# Designing a minibinder for ribosomal RNA large subunit methyltransferase H

The target is ribosomal RNA large subunit methyltransferase H from Cyanobacteriota.

Target sequence: MQGVKARIIAVGKIKKKWIAAGVNEYLKRLPRMEIQEIKDTGKEKEAEKILAMLKQYDNLIVLSEDGEMFDSIELSQLLNQEMAQDVVFAIGGQDGVSETLKQSARRVLSLSRLTFPHELARLILVEQIYRAQTIINHQSYHR

Starting binder: QEDDERLKRYQALVAVFRRFREADSRTDDVEELRELLREVWPELAERYGLTDENAEEFFAMLEEAIEKLAAAQ

Here is the predicted structure of the unmutated complex.
């Protein structure tokens, strides 16, 4: 009934305005989501920062090209855990994520084996989370 | 309605991405990915009005990703 609750911690700024606009458009429909940007300081310092931003019971999910691929049903099941546990997605910068961060994650997932710019990955993730919300709520998303 | 139309454009872009993700999981043949892009993009671009500079930029990102995969092989 209520929307999906999760956080995205993402490295770097979105430079392309149309990507930022797309992310914001989906966020309007995800009232319980938030995105936190951190500076691009290299993957080891980024990992330290991300881990310091986690709360005790946060479930860290790291996005990396070498992670497990997933479909929309799997993502909806992950997010539909009664909203009792906070999910935190981490998206690295141009250099990806460190092994330390991946080893700390509950899950390491992949959006694609193709290498995409990190700002496009952010748009895709937000769309996938929105799609998962529509699946959980049995709502139509396309016409 | 303006809200639905804005989402339709982004939904179309992500739909192209999802088709490539599925194809990439089934083949290591880069030429198949190139052919898919050439076949799918014109149809979706016309159907959803993806003819602006932003849509072309997205197409270029997909094209570059495929070429990076080719270079890594």
């Amino acid at each position: 009934m209520q929307g999906v609750k999760a956080r995205i911690i993402a490295v770097g700024k979105i430079k392309k305005k149309w990507i930022a606009a797309g992310v914001n458009e989906y966020l309007k429909r995800l009232p319980r989501m938030e995105i936190q940007e951190i500076k691009d300081t290299g993957k080891e310092k980024e990992a330290e920062k991300i881990l310091a931003m986690l709360k005790q019971y946060d479930n860290l999910i790291v996005l990396s090209e070498d992670g497990e691929m997933f479909d929309s049903i799997e993502l909806s099941q992950l997010l539909n855990q009664e909203m009792a546990q906070d999910v935190v997605f981490a998206i690295g910068g141009q250099d990806g994520v460190s092994e330390t961060l991946k080893q700390s994650a509950r899950r390491v997932l992949s959006l694609s084996r193709l290498t995409f710019p990190h700002e496009l990955a952010r748009l895709i993730l937000v769309e996938q989370i929105y799609r998962a919300q529509t699946i959980i709520n049995h709502q139509s998303y396309h016409r | 309605q303006e809200d639905d139309e804005r989402l339709k454009r982004y939904q179309a872009l992500v739909a192209v991405f999802r088709r490539f993700r599925e194809a990439d999981s089934r083949t290591d043949d880069v030429e198949e990915l190139r052919e898919l892009l050439r076949e799918v993009w014109p149809e979706l671009a016309e159907r959803y009005g993806l003819t602006d500079e932003n849509a072309e930029e997205f197409f270029a990102m997909l094209e570059e990703a495929i070429e990076k995969l080719a270079a890594a092989q």

All structures and binding effects here are computed predictions, not measurements.

## Step 1

The starting binder is our reference, the design to beat. What follows from replacing its V with R at position 14, D with Q at 24 and S with Q at 25?

Result: Predicted binding is reduced. In helix 1, R14 keeps valine's contact with target E127 but approaches target R131, which may repel it. Q24 loses the salt bridge to target R113, and Q25 makes no lasting contact.

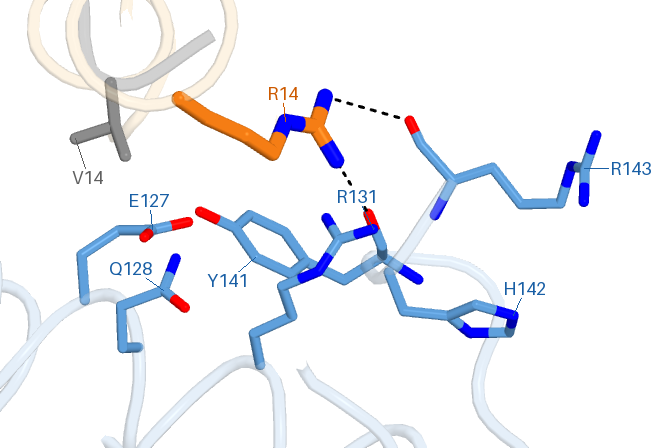
V to R at binder position 14 near target E127, R131 and Y141, with the old side chain gray, the new one orange and target residues blue. Each close-up shows one of several predicted models, with close polar atoms joined by dashes; some don't hold up in repeat predictions, and the text doesn't count them.

## Step 2

What about E to K at position 57 and M to A at 61, in helix 3?

Result: Predicted affinity decreases sharply, and no reliable pose emerges. In the reference, E57 pairs with target K16, while M61 packs against target K16, W18, I19 and L120. Reversing the charge and shortening the methionine probably undermine this patch.

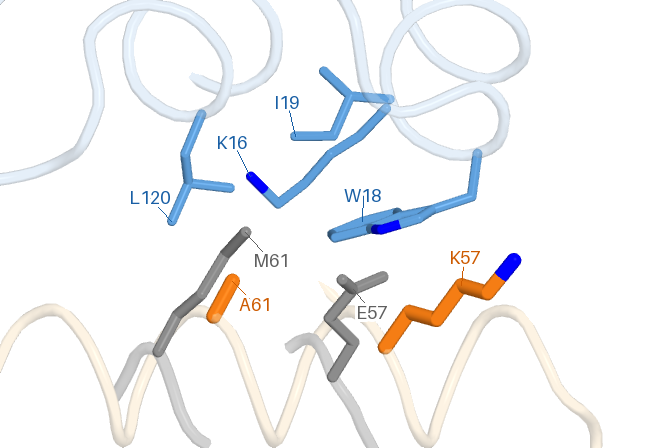
E to K at 57 and M to A at 61, with target K16, W18, I19 and L120.

## Step 3

How does the binder fare with L to T at position 13, F to W at 17 and R to H at 18?

Result: It ranks far lower and cannot be placed confidently. The reference's L13 touches target W18, and its F17 nestles among target L111, S112, F116 and I124. Tryptophan may be too bulky there, though the other replacements could also be responsible.

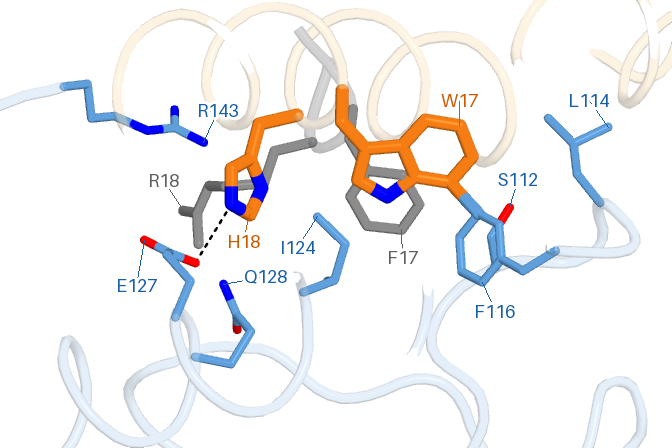
F to W at 17 and R to H at 18, near target F116, I124 and E127.

## Step 4

Do D to L at position 24 and L to Y at 62 help?

Result: Predicted binding is improved, making this the new reference. L24 gives up the salt bridge to target R113 but keeps the backbone hydrogen bond and packing on target L114. Y62 touches target F116, as leucine did, and also reaches L114. Better coverage of this hydrophobic patch may outweigh the lost charge pair.

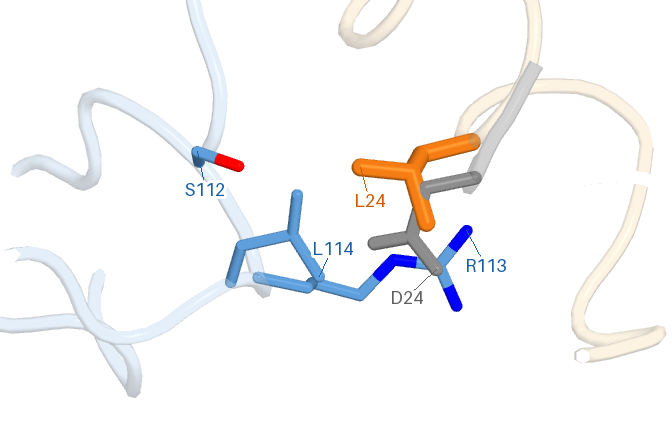
D to L at 24, beside target S112, R113 and L114.

## Step 5

What happens with F to S at position 17 and I to H at 66?

Result: The binder is predicted to bind far worse, with no dependable pose. Its I66 only grazes target L114 in the reference, whereas F17 packs against target L111, F116, I124 and Q128. Losing that ring is the likelier cause.

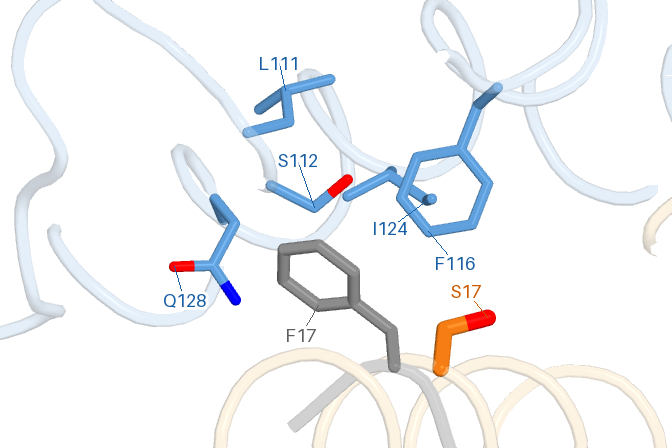
F to S at 17, among target L111, F116, I124 and Q128.

## Step 6

How do L to F at position 13 and N to H at 54 compare with the reference?

Result: The pair ranks lower. F13 extends beyond target W18 to F116, L120, L123 and I124, but H54 loses asparagine's contact with W18. Binder F58 also leaves target L120, so the added ring may crowd its neighbors.

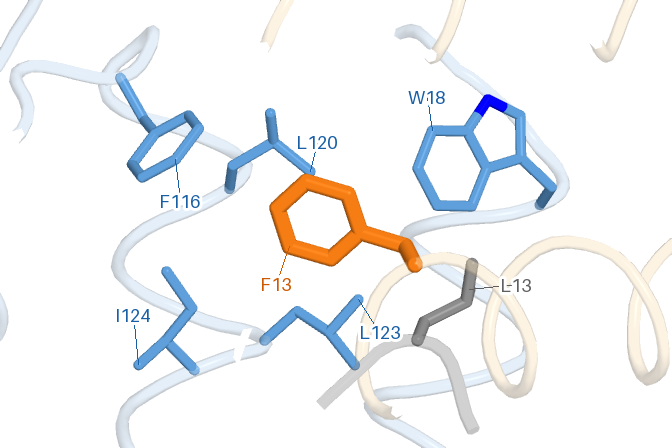
L to F at 13, with target W18, F116, L120, L123 and I124.

## Step 7

Suppose we make Y to F at position 10, F to A at 58 and L to F at 69?

Result: Predicted binding is essentially unchanged, and the reference stays. Lacking a hydroxyl, F10 loses the hydrogen bond to target W18's backbone and lies along target A21, G22, E25 and Y26. A58 keeps target W18 but loses L120, while F69 adds contact with target R113. Gains and losses may cancel.

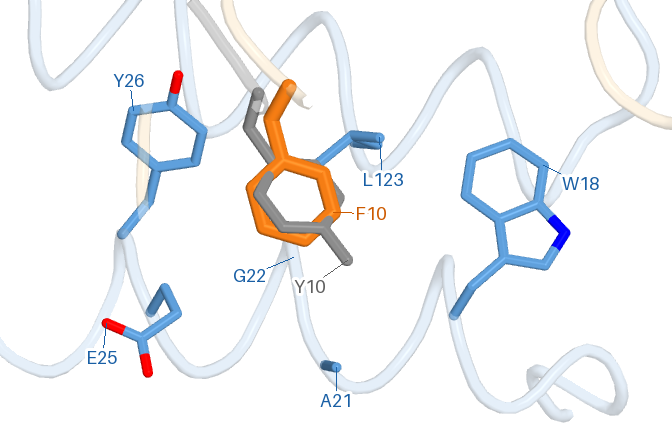
Y to F at 10, near target W18, A21, G22, E25 and Y26.

## Step 8

What if Y to F at position 10 comes with V to L at 14?

Result: Predicted affinity increases, and both replacements enter the reference. F10 sits as in step 7. Where valine touched only target E127, L14 also reaches target Y26 and L123. Leucine plausibly suits these hydrophobic neighbors better than valine or the arginine of step 1, although it is never tested alone.

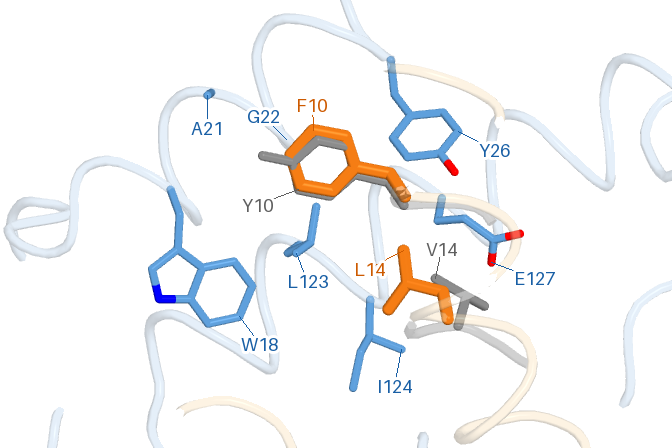
Y to F at 10 and V to L at 14, with target G22, Y26, L123 and E127.

## Step 9

Where do F to P at position 10 and Y to R at 62 lead?

Result: They are predicted to diminish binding greatly, leaving the pose uncertain. Proline removes the ring lying against target G22 and Y26 and may distort helix 1. Arginine brings charge to a position facing hydrophobic target L114 and F116.

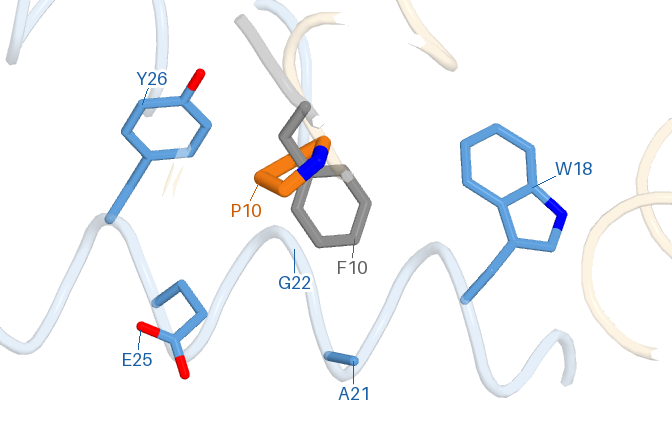
F to P at 10, beside target A21, G22, E25 and Y26.

## Step 10

What is the effect of D to A at position 3, R to V at 9 and E to D at 57?

Result: Predicted binding is greatly reduced. A3 loses a salt bridge to target K28, and position 9 has no stable contact either way. D57 retains both the salt bridge to target K16 and the hydrogen bond to target W18. The contacts do not explain so large a drop.

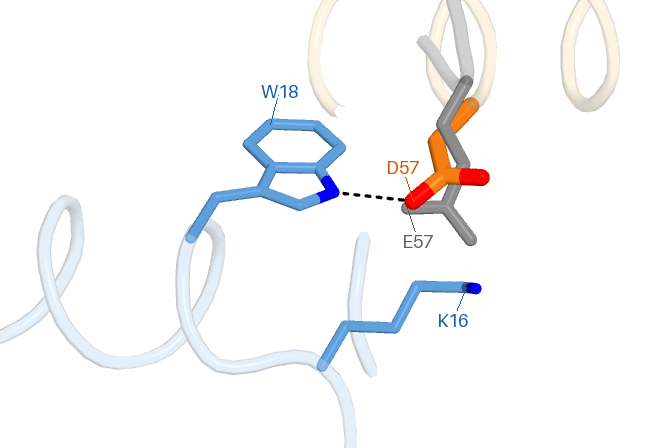
E to D at 57, with target K16 and W18.

## Step 11

How about D to S at position 4, R to K at 21 and M to L at 61?

Result: This design ranks much lower. Position 4 still just brushes target R29. K21 trades a hydrogen bond to target Q128 for one to target F70's backbone. L61 loses target K16 and W18, and binder E57 loses its salt bridge, suggesting that branched leucine cannot match methionine's reach.

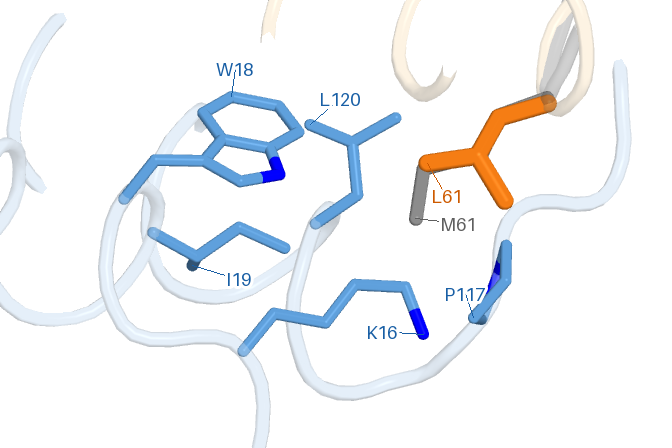
M to L at 61, among target K16, W18, P117 and L120.

## Step 12

Do S to A at position 25 and N to D at 54 make a difference?

Result: Predicted affinity decreases. A25 loses a marginal contact with target R113, while D54 still touches target W18. Elsewhere, binder R21 loses its hydrogen bond to target Q128 and binder F58 leaves target L120. These indirect losses may account for the decline.

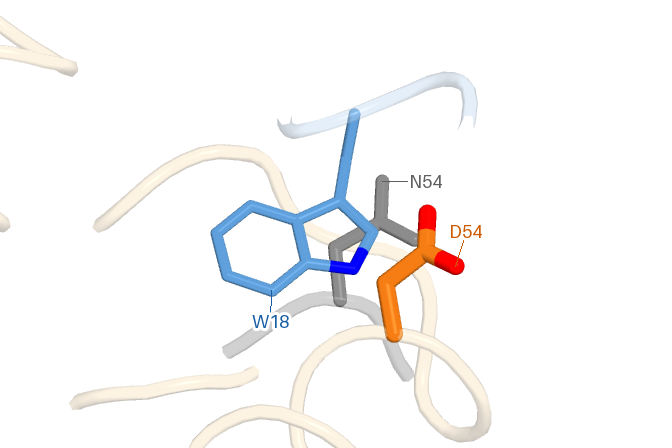
N to D at 54, next to target W18.

## Step 13

What comes of R to H at position 6 and E to W at 57?

Result: The binder is predicted to bind much worse. H6 loses the salt bridge to target E25. W57 packs against target K16, W18, I19 and P117 but forfeits glutamate's salt bridge and hydrogen bond. Extra packing apparently cannot offset the missing polar interactions.

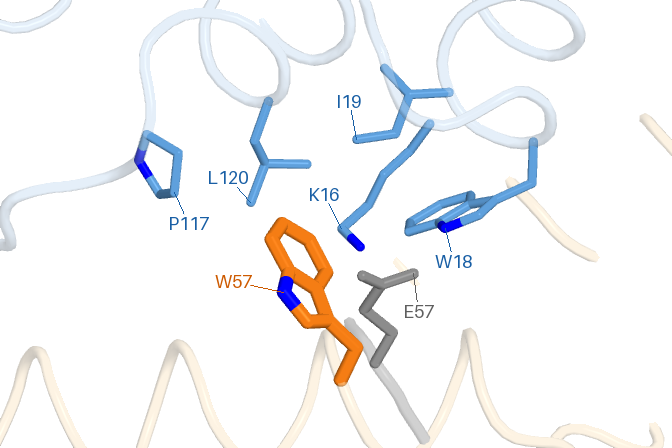
E to W at 57, with target K16, W18, I19 and P117.

## Step 14

What do R to Y at position 18, A to R at 60 and A to R at 72 bring?

Result: The combination is predicted to boost binding and becomes the reference. Y18 removes a positive charge beside target R131 and hydrogen-bonds to target E127, Q128 and R131. R72 makes a new salt bridge with target E65 and hydrogen bonds to target T115 and R113's backbone. R60 has no persistent contact, so the other two probably supply the gain.

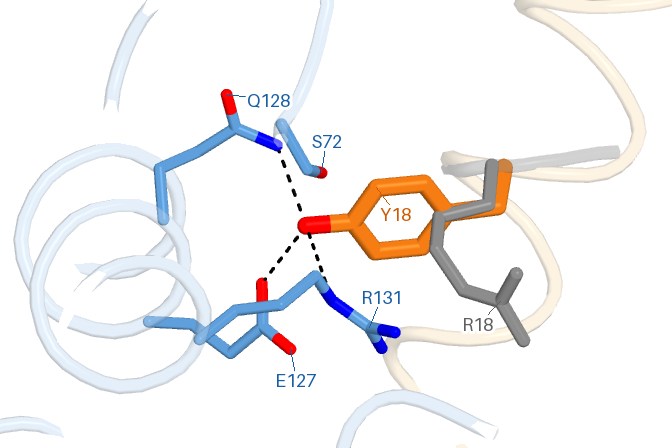
R to Y at 18, near target E127, Q128 and R131.

## Step 15

How does R to K at position 21 fare with M to D at 61?

Result: Predicted affinity decreases steeply. K21 keeps the hydrogen bond to target F70's backbone but misses target Q128. D61 loses target K16 and W18 and puts charge against target P117 and L120, probably a costly burial. As in step 11, the effects of positions 21 and 61 cannot be separated.

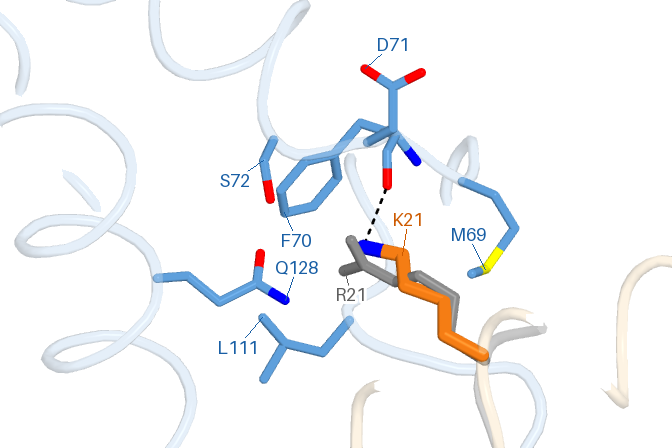
R to K at 21, with target M69, F70 and Q128.

## Step 16

What happens with D to W at position 3 and F to Q at 58?

Result: The design ranks far lower. W3 packs on target R29 but loses the backbone hydrogen bond to it. Q58 keeps target W18 and loses L120. Alanine also lost L120 in step 7 without a net penalty, so glutamine's polarity or the replacement at position 3 may matter more.

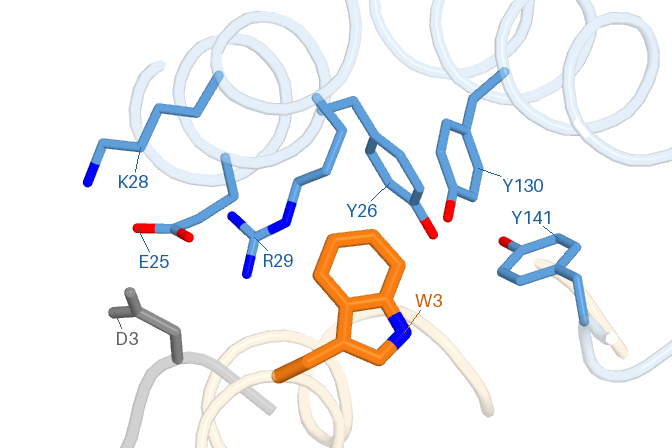
D to W at 3, near target E25, K28 and R29.

## The best design and what the target wants

The step 14 design, which also carries the replacements from steps 4 and 8, is the best overall. It is predicted to bind far better than the start, with a confidently modelled interface.

Final binder: QEDDERLKRFQALLAVFYRFREALSRTDDVEELRELLREVWPELAERYGLTDENAEEFFRMYEEAIEKLAARQ

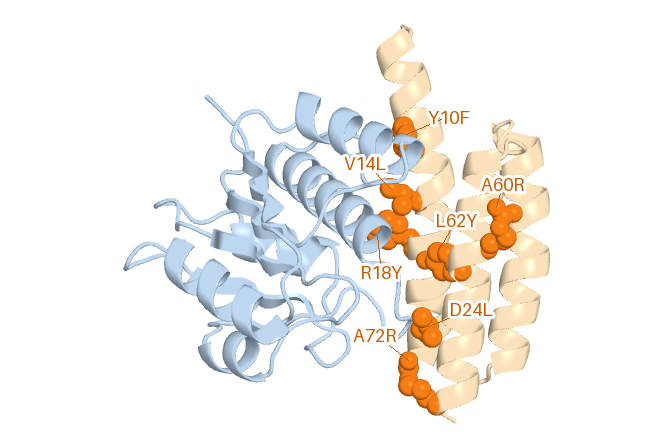
The final complex, with the target pale blue, the binder pale orange and side chains that differ from the start as orange spheres.

The predictions favor a hydrophobic center, though every step combines replacements, so individual preferences remain inferences. On binder helix 1, that means an aromatic ring at 10 against target G22 and Y26, leucines at 13 and 14, and phenylalanine at 17 against target L111, F116 and I124. Binder L24 and Y62 cover target L114, while flexible M61 spans target W18 and L120.

Around this center, the predictions favor matched polar partners: binder R6 for target E25, Y18 for target E127, Q128 and R131, R21 for target F70 and Q128, E57 for target K16 and W18, and R72 for target E65 and T115.

They argue against positive charge near target R131, charge on the hydrophobic patches and proline within helix 1. Every design that replaces binder D3, F17, R21, E57 or M61 ranks far lower, even when the new side chain is chemically similar.